Designing a nanobody against a bacterial DUF86 protein

The target is a bacterial protein containing a DUF86 domain, and the binder is a nanobody.

Target sequence: MKSNKTYLQHILEMISRIESATSGGKDAFVGSALHQDAVLRNLHTMTETTQRLSADFKKSNPEIEWATLAAFRNVLVHDYLGIDIEVVWAVVTKDIPDFKGKISKILSDLA

Starting nanobody: DVQLVESGGGLVQPGGSLRLSCAASESISVKSAMAWYRQGPGEQRELVAVILILGGKQYADSVKGRFTISRDNAKNMVYLLMSNLRPEDTAVYYCNRRNKNPWGQGTQVTVSS

Computed backbone of the complex, before any changes:
């Protein structure tokens, strides 16, 4: 059974892949189905990985909206082809930096 | 089109608290960042607080530590809890999907002794 620390490390790795796939800016992202698919896959896996974190861990870290991450994972699974690419871009450029900071802080405190 | 209706404004003394509500006509969960703006007399509308699509929160420097944005996705509600209110917080407050038409009527907050 993997630890919460291991899952947090995996979340940061998936974020790194998202950052790489979007490093060319918005116009490049919107014009590249390959980068869009890479981002969507990593967002799906990232949000799924948050569901494997223990209940006690999530209760101790209420600054993260765990239920919203689960809801977003469901959109990625059930509405993949219908997802608005502008929503994806907003998540990547606004939500992901905020989330990365929180995960990094938590990991640093565990070390 | 999503309809947004603001409520909960009123007259309050300095140092007081109010909770503003924003009712959305349909689900905004994981589809849109939501924000509170305010517009004082003769001023331009200014951003006050944002709740991001995945739940991160951001605030204008002038309200940081005094205001809290939150939401209830099951009820399609966004809230602004305002504490330690000051006369300069007097304004019409609007919720919006990050500066997108249409805008609601807003709710008036007046901080006066």
């Amino acid at each position: 059974m993997k630890s919460n620390k291991t899952y947090l490390q995996h979340i940061l790795e998936m974020i790194s892949r998202i950052e790489s796939a979007t490093s060319g800016g918005k116009d490049a992202f919107v014009g590249s189905a390959l980068h869009q698919d890479a981002v969507l896959r990593n967002l799906h896996t990232m949000t799924e990985t948050t569901q494997r974190l223990s209940a006690d861990f999530k209760k101790s870290n209420p600054e993260i909206e765990w239920a919203t991450l689960a809801a977003f994972r469901n959109v990625l699974v059930h509405d993949y082809l219908g997802i608005d690419i502008e929503v994806v871009w907003a998540v990547v450029t606004k939500d992901i930096p905020d989330f990365k900071g929180k995960i990094s802080k938590i990991l640093s405190d565990l070390a | 089109d999503v309809q947004l209706v603001e409520s909960g404004g009123g007259l309050v003394q300095p140092g007081g608290s109010l909770r503003l509500s924003c009712a959305a006509s349909e689900s905004i969960s994981v589809k849109s960042a939501m924000a509170w703006y305010r517009q004082g007399p003769g001023e331009q509308r200014e951003l006050v607080a944002v709740i991001l699509i995945l739940g991160g929160k951001q605030y204008a420097d002038s309200v940081k530590g005094r205001f809290t944005i939150s939401r209830d996705n099951a009820k399609n509600m966004v809230y602004l809890l305002m504490s330690n209110l000051r006369p300069e917080d007097t304004a019409v407050y609007y919720c919006n999907r990050r500066n997108k038409n249409p805008w609601g009527q807003g709710t008036q907050v007046t901080v006066s002794s």

Residues are numbered sequentially along each chain, without an antibody numbering scheme. The target's site is mostly helical, with nonpolar L69, A71, F72, V87, A90 and V91 alongside charged E65, D84, K94, D95 and D98. At the start, binder residues L52, I53 and L54 in CDR2 lie against it, V30 in CDR1 touches target A71 and F72, and framework R71 forms a salt bridge with target E65. All structures and binding effects here are computed, and only experiments could confirm them.

1. Would L54T/G55S impair recognition of the target? Yes, predicted recognition falls sharply. Binder L54 nestles among target L69, F72 and V91 while its backbone hydrogen-bonds to D95, and G55 only grazes E65 and D95. The variant cannot be placed reliably on the target. A small, polar threonine probably suits that nonpolar patch poorly, though the serine may share the blame.

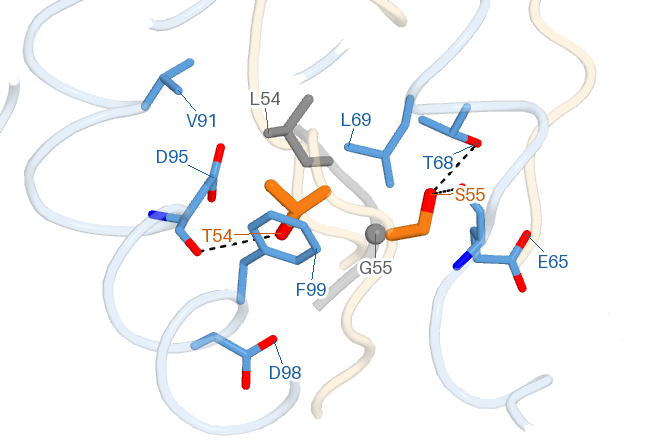
L54T/G55S near target E65, L69, V91 and D95, with old side chains gray, new ones orange and target residues blue. These views use one predicted model apiece and draw its polar contacts as dashes; the text goes by what most predictions agree on, which may be fewer bonds.

2. Is the L54N variant likely to gain or lose affinity? It is predicted to lose a great deal. Again no dependable binding arrangement emerges, and this time a single substitution is responsible. Asparagine is close to leucine in size, but its amide needs hydrogen-bond partners, which the side chains of target L69, F72 and V91 cannot supply.

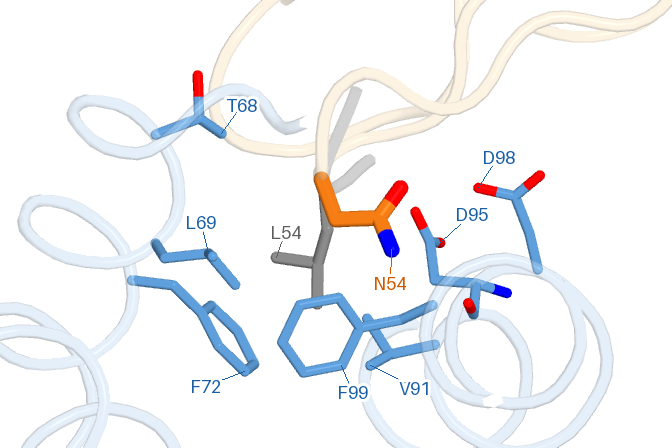
L54N, laid onto the earlier design's pose, with target L69, F72, V91 and D95.

3. If you tried A33N/I53V/R98Y, what would you anticipate for binding? A steep decline is predicted. In CDR1, N33 brushes target A90 and D95, where alanine had no lasting contact. V53 keeps isoleucine's contacts with V91 and D95 and adds F72, while Y98 in CDR3 gains a hydrogen bond to K94. These apparent gains do not explain the decline.

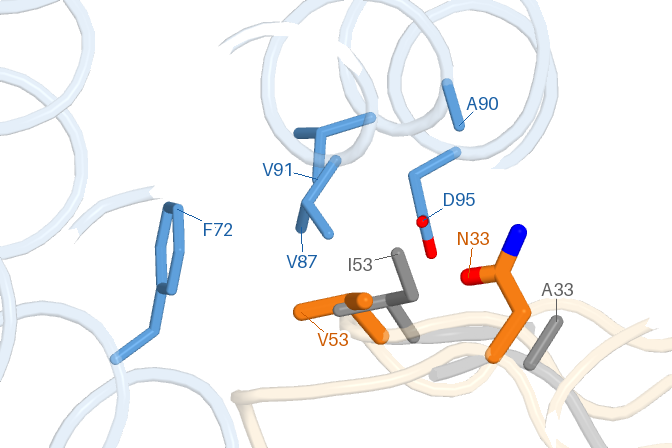
I53V and A33N with target F72, V87, A90, V91 and D95.

4. True or false: R98Y alone would cost the binder some binding. True, modelled binding is weaker. Neither arginine nor tyrosine holds a contact with the target here, so the effect is presumably indirect. Binder K31 gains contact with target V75, and I53 with F72 and V87, but the I53 backbone loses its hydrogen bond to D95. That bond may matter more than the added nonpolar contact.

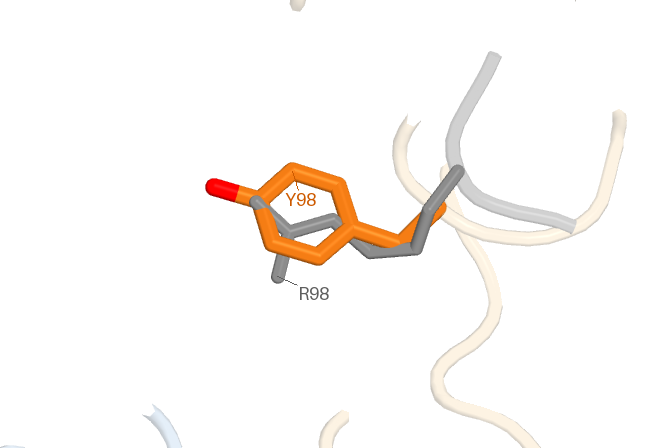
R98Y, with the old binder laid onto the new pose and no target residue close enough to draw.

5. Relative to the running best, still the starting nanobody, would K31Y/G55V raise or lower binding? It is expected to lower it greatly. Binder K31 only skims target V87, and G55 skims E65 and D95, yet replacing both leaves no credible complex. Glycine allows backbone shapes that valine resists, so CDR2 may be distorted, although the tyrosine could also be at fault.

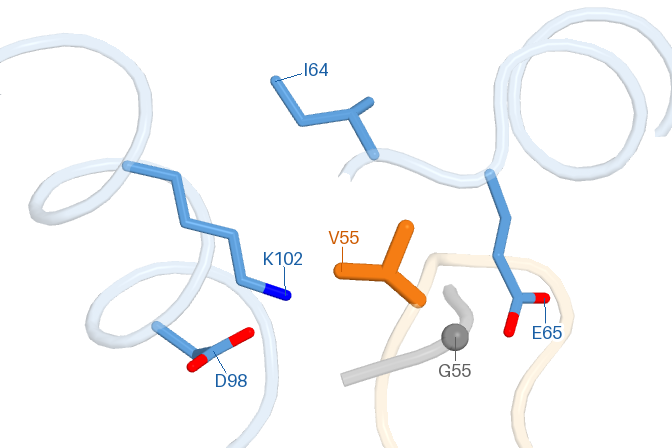
G55V with target I64, E65, D98 and K102.

6. Does L52Y/I53V/G56S sacrifice binding strength? No, predicted strength improves, and this design becomes the running best. Y52 lies against target A90 and K94, where leucine met K94 and D95. V53 adds F72 while keeping V91 and the backbone bond to D95. S56, replacing a glycine that hardly engaged the target, hydrogen-bonds to D95 and to the backbone of K94. The G55 backbone also bonds to D95, while V30 loses F72. The richer network around the aspartate is a plausible cause, but no substitution can be credited alone.

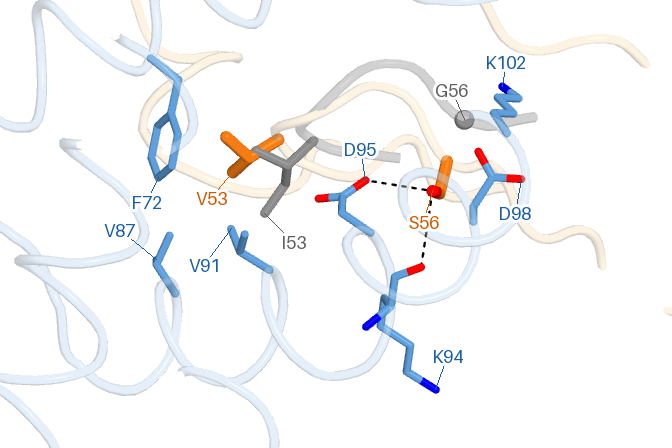
I53V and G56S with target F72, V91, K94, D95 and D98.

7. Would S32V/L54V impair recognition? Yes, the predicted damage is severe, and the binder finds no convincing position. S32 in CDR1 had only fleeting contact with target V87, so suspicion falls mainly on position 54. Valine is nonpolar but shorter than leucine, and may fail to reach across L69, F72 and V91. The pairing leaves that uncertain.

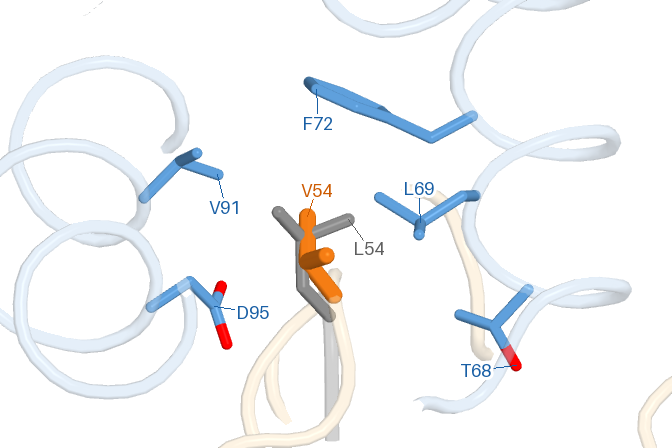
L54V with target L69, F72, V91 and D95.

8. Is the A33T/Q58R variant likely to gain or lose affinity? It is predicted to gain, and both substitutions join the running best. T33 lightly touches target V87 and A90, which alanine did not, and R58 in CDR2 grazes K94 as glutamine did. The clearest change is nearby, where binder S56 gains a hydrogen bond to target D98. Positive charge may suit this acidic neighbourhood, but the two contributions cannot be separated.

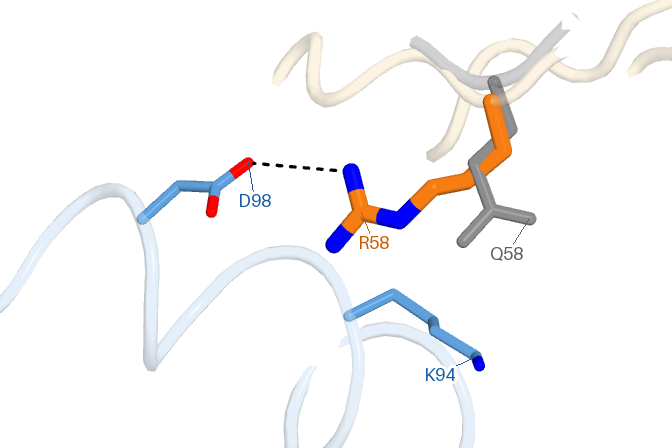
Q58R with target K94 and D98.

9. What would you anticipate from V53K/K100R? A large decline is predicted, with no trustworthy placement on the target. Binder V53 sits against target F72 and V91, an unfriendly setting for a charged lysine. K100 in CDR3 forms a salt bridge with target D84, which arginine could in principle preserve. That makes V53K the likelier cause.

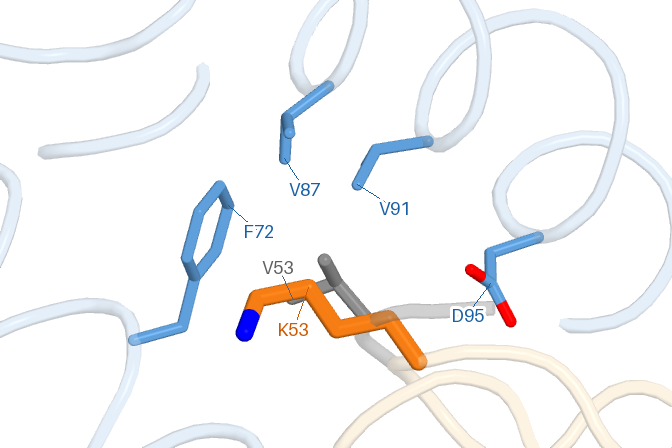
V53K with target F72, V87, V91 and D95.

10. True or false: G55N/S56R would cost some binding. True, and the computed loss is large. N55 reaches target E65 and hydrogen-bonds to T68, but glycine's backbone bond to D95 disappears. R56 lies along K94, D95 and D98 and keeps a backbone bond to D95, yet loses serine's other hydrogen bonds. Binder R71 and N73 also release target E65 and T68. Larger side chains appear to disrupt a network that small ones allow.

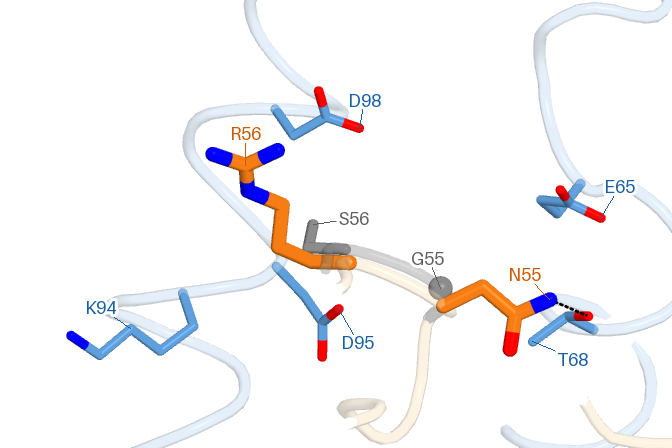
S56R and G55N with target E65, T68, K94, D95 and D98.

11. Relative to the running best, would Y52L/K100V raise or lower binding? It is expected to lower it substantially. L52 returns to target K94 and D95, giving up A90, and uncharged V100 cannot keep the salt bridge to D84. Binder S56 loses its bond to the K94 backbone, and K57 replaces R71 as the partner of target E65. Either substitution could account for the loss.

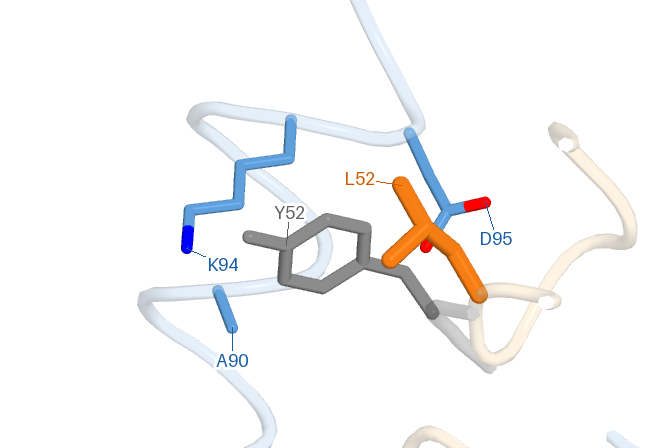
Y52L with target A90, K94 and D95.

12. Does Y52W sacrifice binding strength? Yes, predicted strength drops. Tryptophan covers target A90 and K94 just as tyrosine does, but the surroundings shift. Binder R58 comes close to the like-charged K94, R71 yields target E65 to K57, N73 loses T68, and V30 gains V75. The bulkier ring may nudge the binder into a less favorable fit.

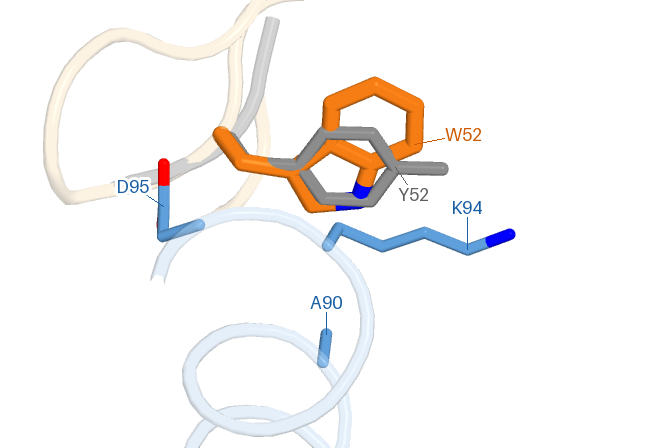
Y52W with target A90, K94 and D95.

13. Would L54K/S56R impair recognition? Yes, heavily in the prediction, which offers no reliable complex. Lysine brings a charge to the position facing target L69, F72 and V91, while arginine removes the small hydroxyl side chain from beside D95 and D98. Nearby acidic residues do not seem enough to compensate.

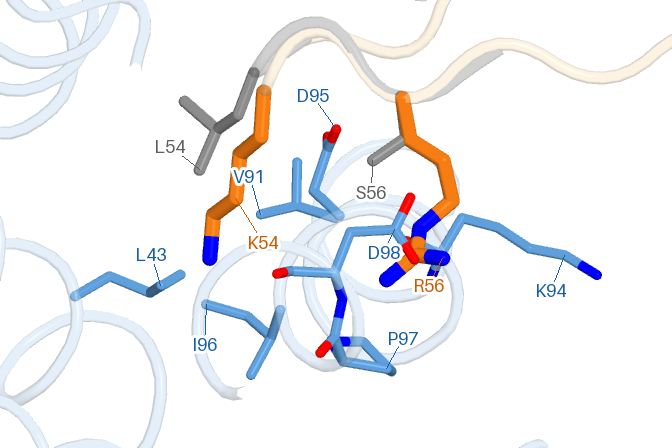
L54K/S56R, laid onto the earlier design's pose, with target V91, K94, D95 and D98.

14. Is the S29I variant likely to gain or lose affinity? A gain is predicted, making this the running best. Neither residue at this CDR1 position holds a contact with the target. Neighbouring V30 gains target V75, while binder R71 and N73 lose their links to E65 and T68. Isoleucine may help shape the loop, but those same shifts accompanied Y52W, so the contacts do not explain the gain.

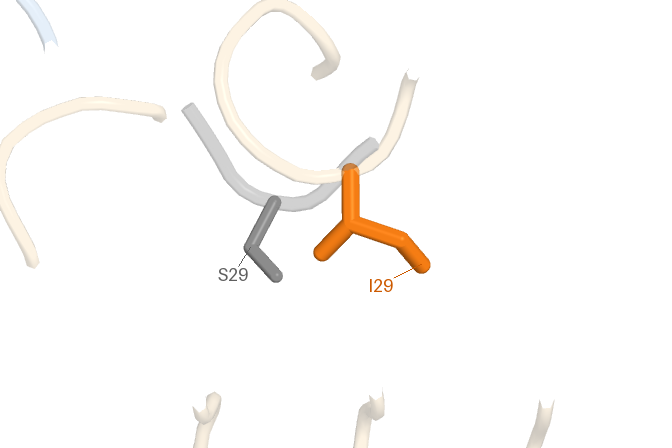
S29I, with no target residue close enough to draw.

15. What would you anticipate from V30F/V53K? A marked decline in modelled binding. V30 fits against target A71 and V75, whereas the larger F30 only brushes T68 and A71. K53 touches F72 and V87 but loses V91 and the backbone bond to D95. Binder K31 also loses V75 and its salt bridge to D79, and Y52 leaves A90. Both loops seem unsettled, despite R71 regaining target E65.

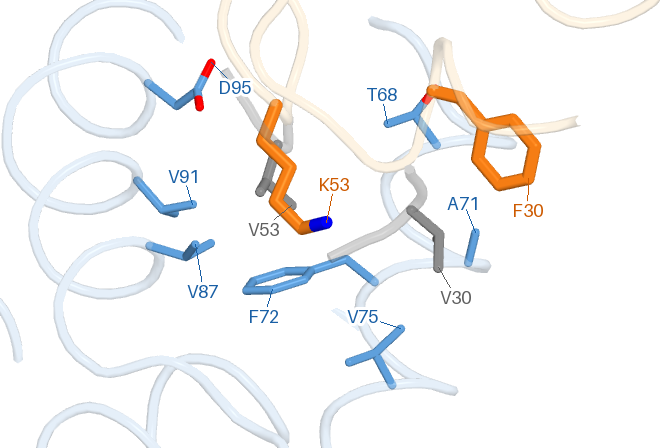
V53K and V30F with target A71, F72, V75, V91 and D95.

16. True or false: L54Y would cost some binding. True, predicted binding falls, though less than with the other designs altering this position. Tyrosine keeps leucine's contacts and extends to target L43, M46 and T47. The extra contact does not pay off, perhaps because the ring crowds the pocket or buries its hydroxyl without a partner.

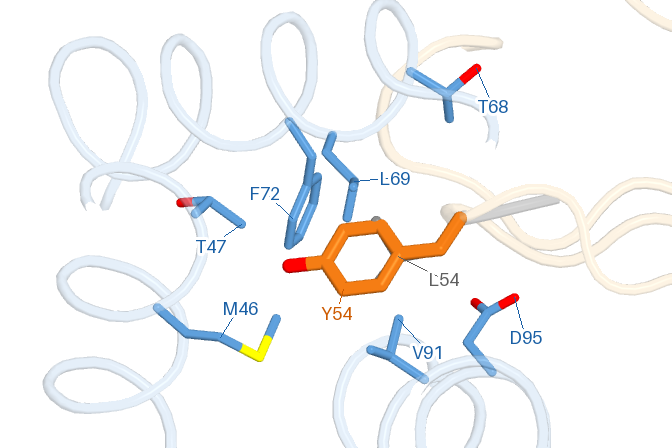
L54Y with target M46, T47, L69, F72, V91 and D95.

The overall best is design 14, carrying S29I/A33T/L52Y/I53V/G56S/Q58R. Its interface is modelled with confidence, and it is predicted to bind far better than the starting nanobody.

Final nanobody: DVQLVESGGGLVQPGGSLRLSCAASESIIVKSTMAWYRQGPGEQRELVAVIYVLGSKRYADSVKGRFTISRDNAKNMVYLLMSNLRPEDTAVYYCNRRNKNPWGQGTQVTVSS

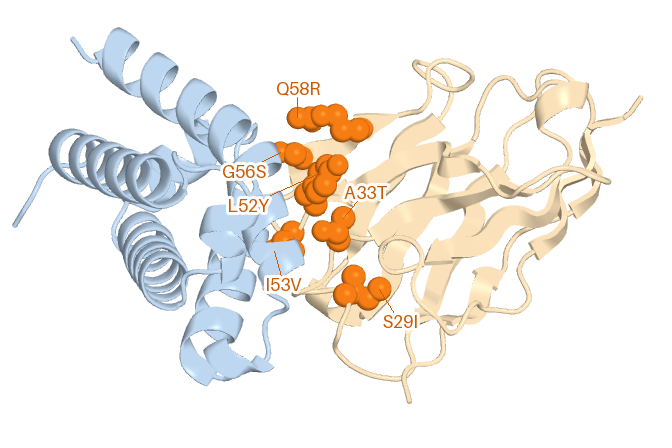
The final complex, with the target pale blue, the binder pale orange and side chains that differ from the start as orange spheres.

The predictions favor a binder whose CDR2 covers the nonpolar patch of target L69, F72 and V91 while hydrogen-bonding to D95 through the backbone of positions 53 to 56. That means leucine at binder position 54, a compact nonpolar residue such as valine at 53, glycine at 55 and serine at 56, whose hydroxyl suits the acidic D95 and D98. At 52, tyrosine is preferred to tryptophan against target A90 and K94.

Around this core, the favored design places binder V30 against target A71 and V75, and forms salt bridges from binder K31, R58 and K100 to target D79, D98 and D84, respectively. I29 helps without direct contact, and R98 is better kept than changed to tyrosine. The predictions argue against polar, charged, shorter or bulkier replacements for L54, against lysine at 53, and against enlarging G55 or S56, though most of these were tried only in combination. Added contact alone is no guarantee of better predicted binding.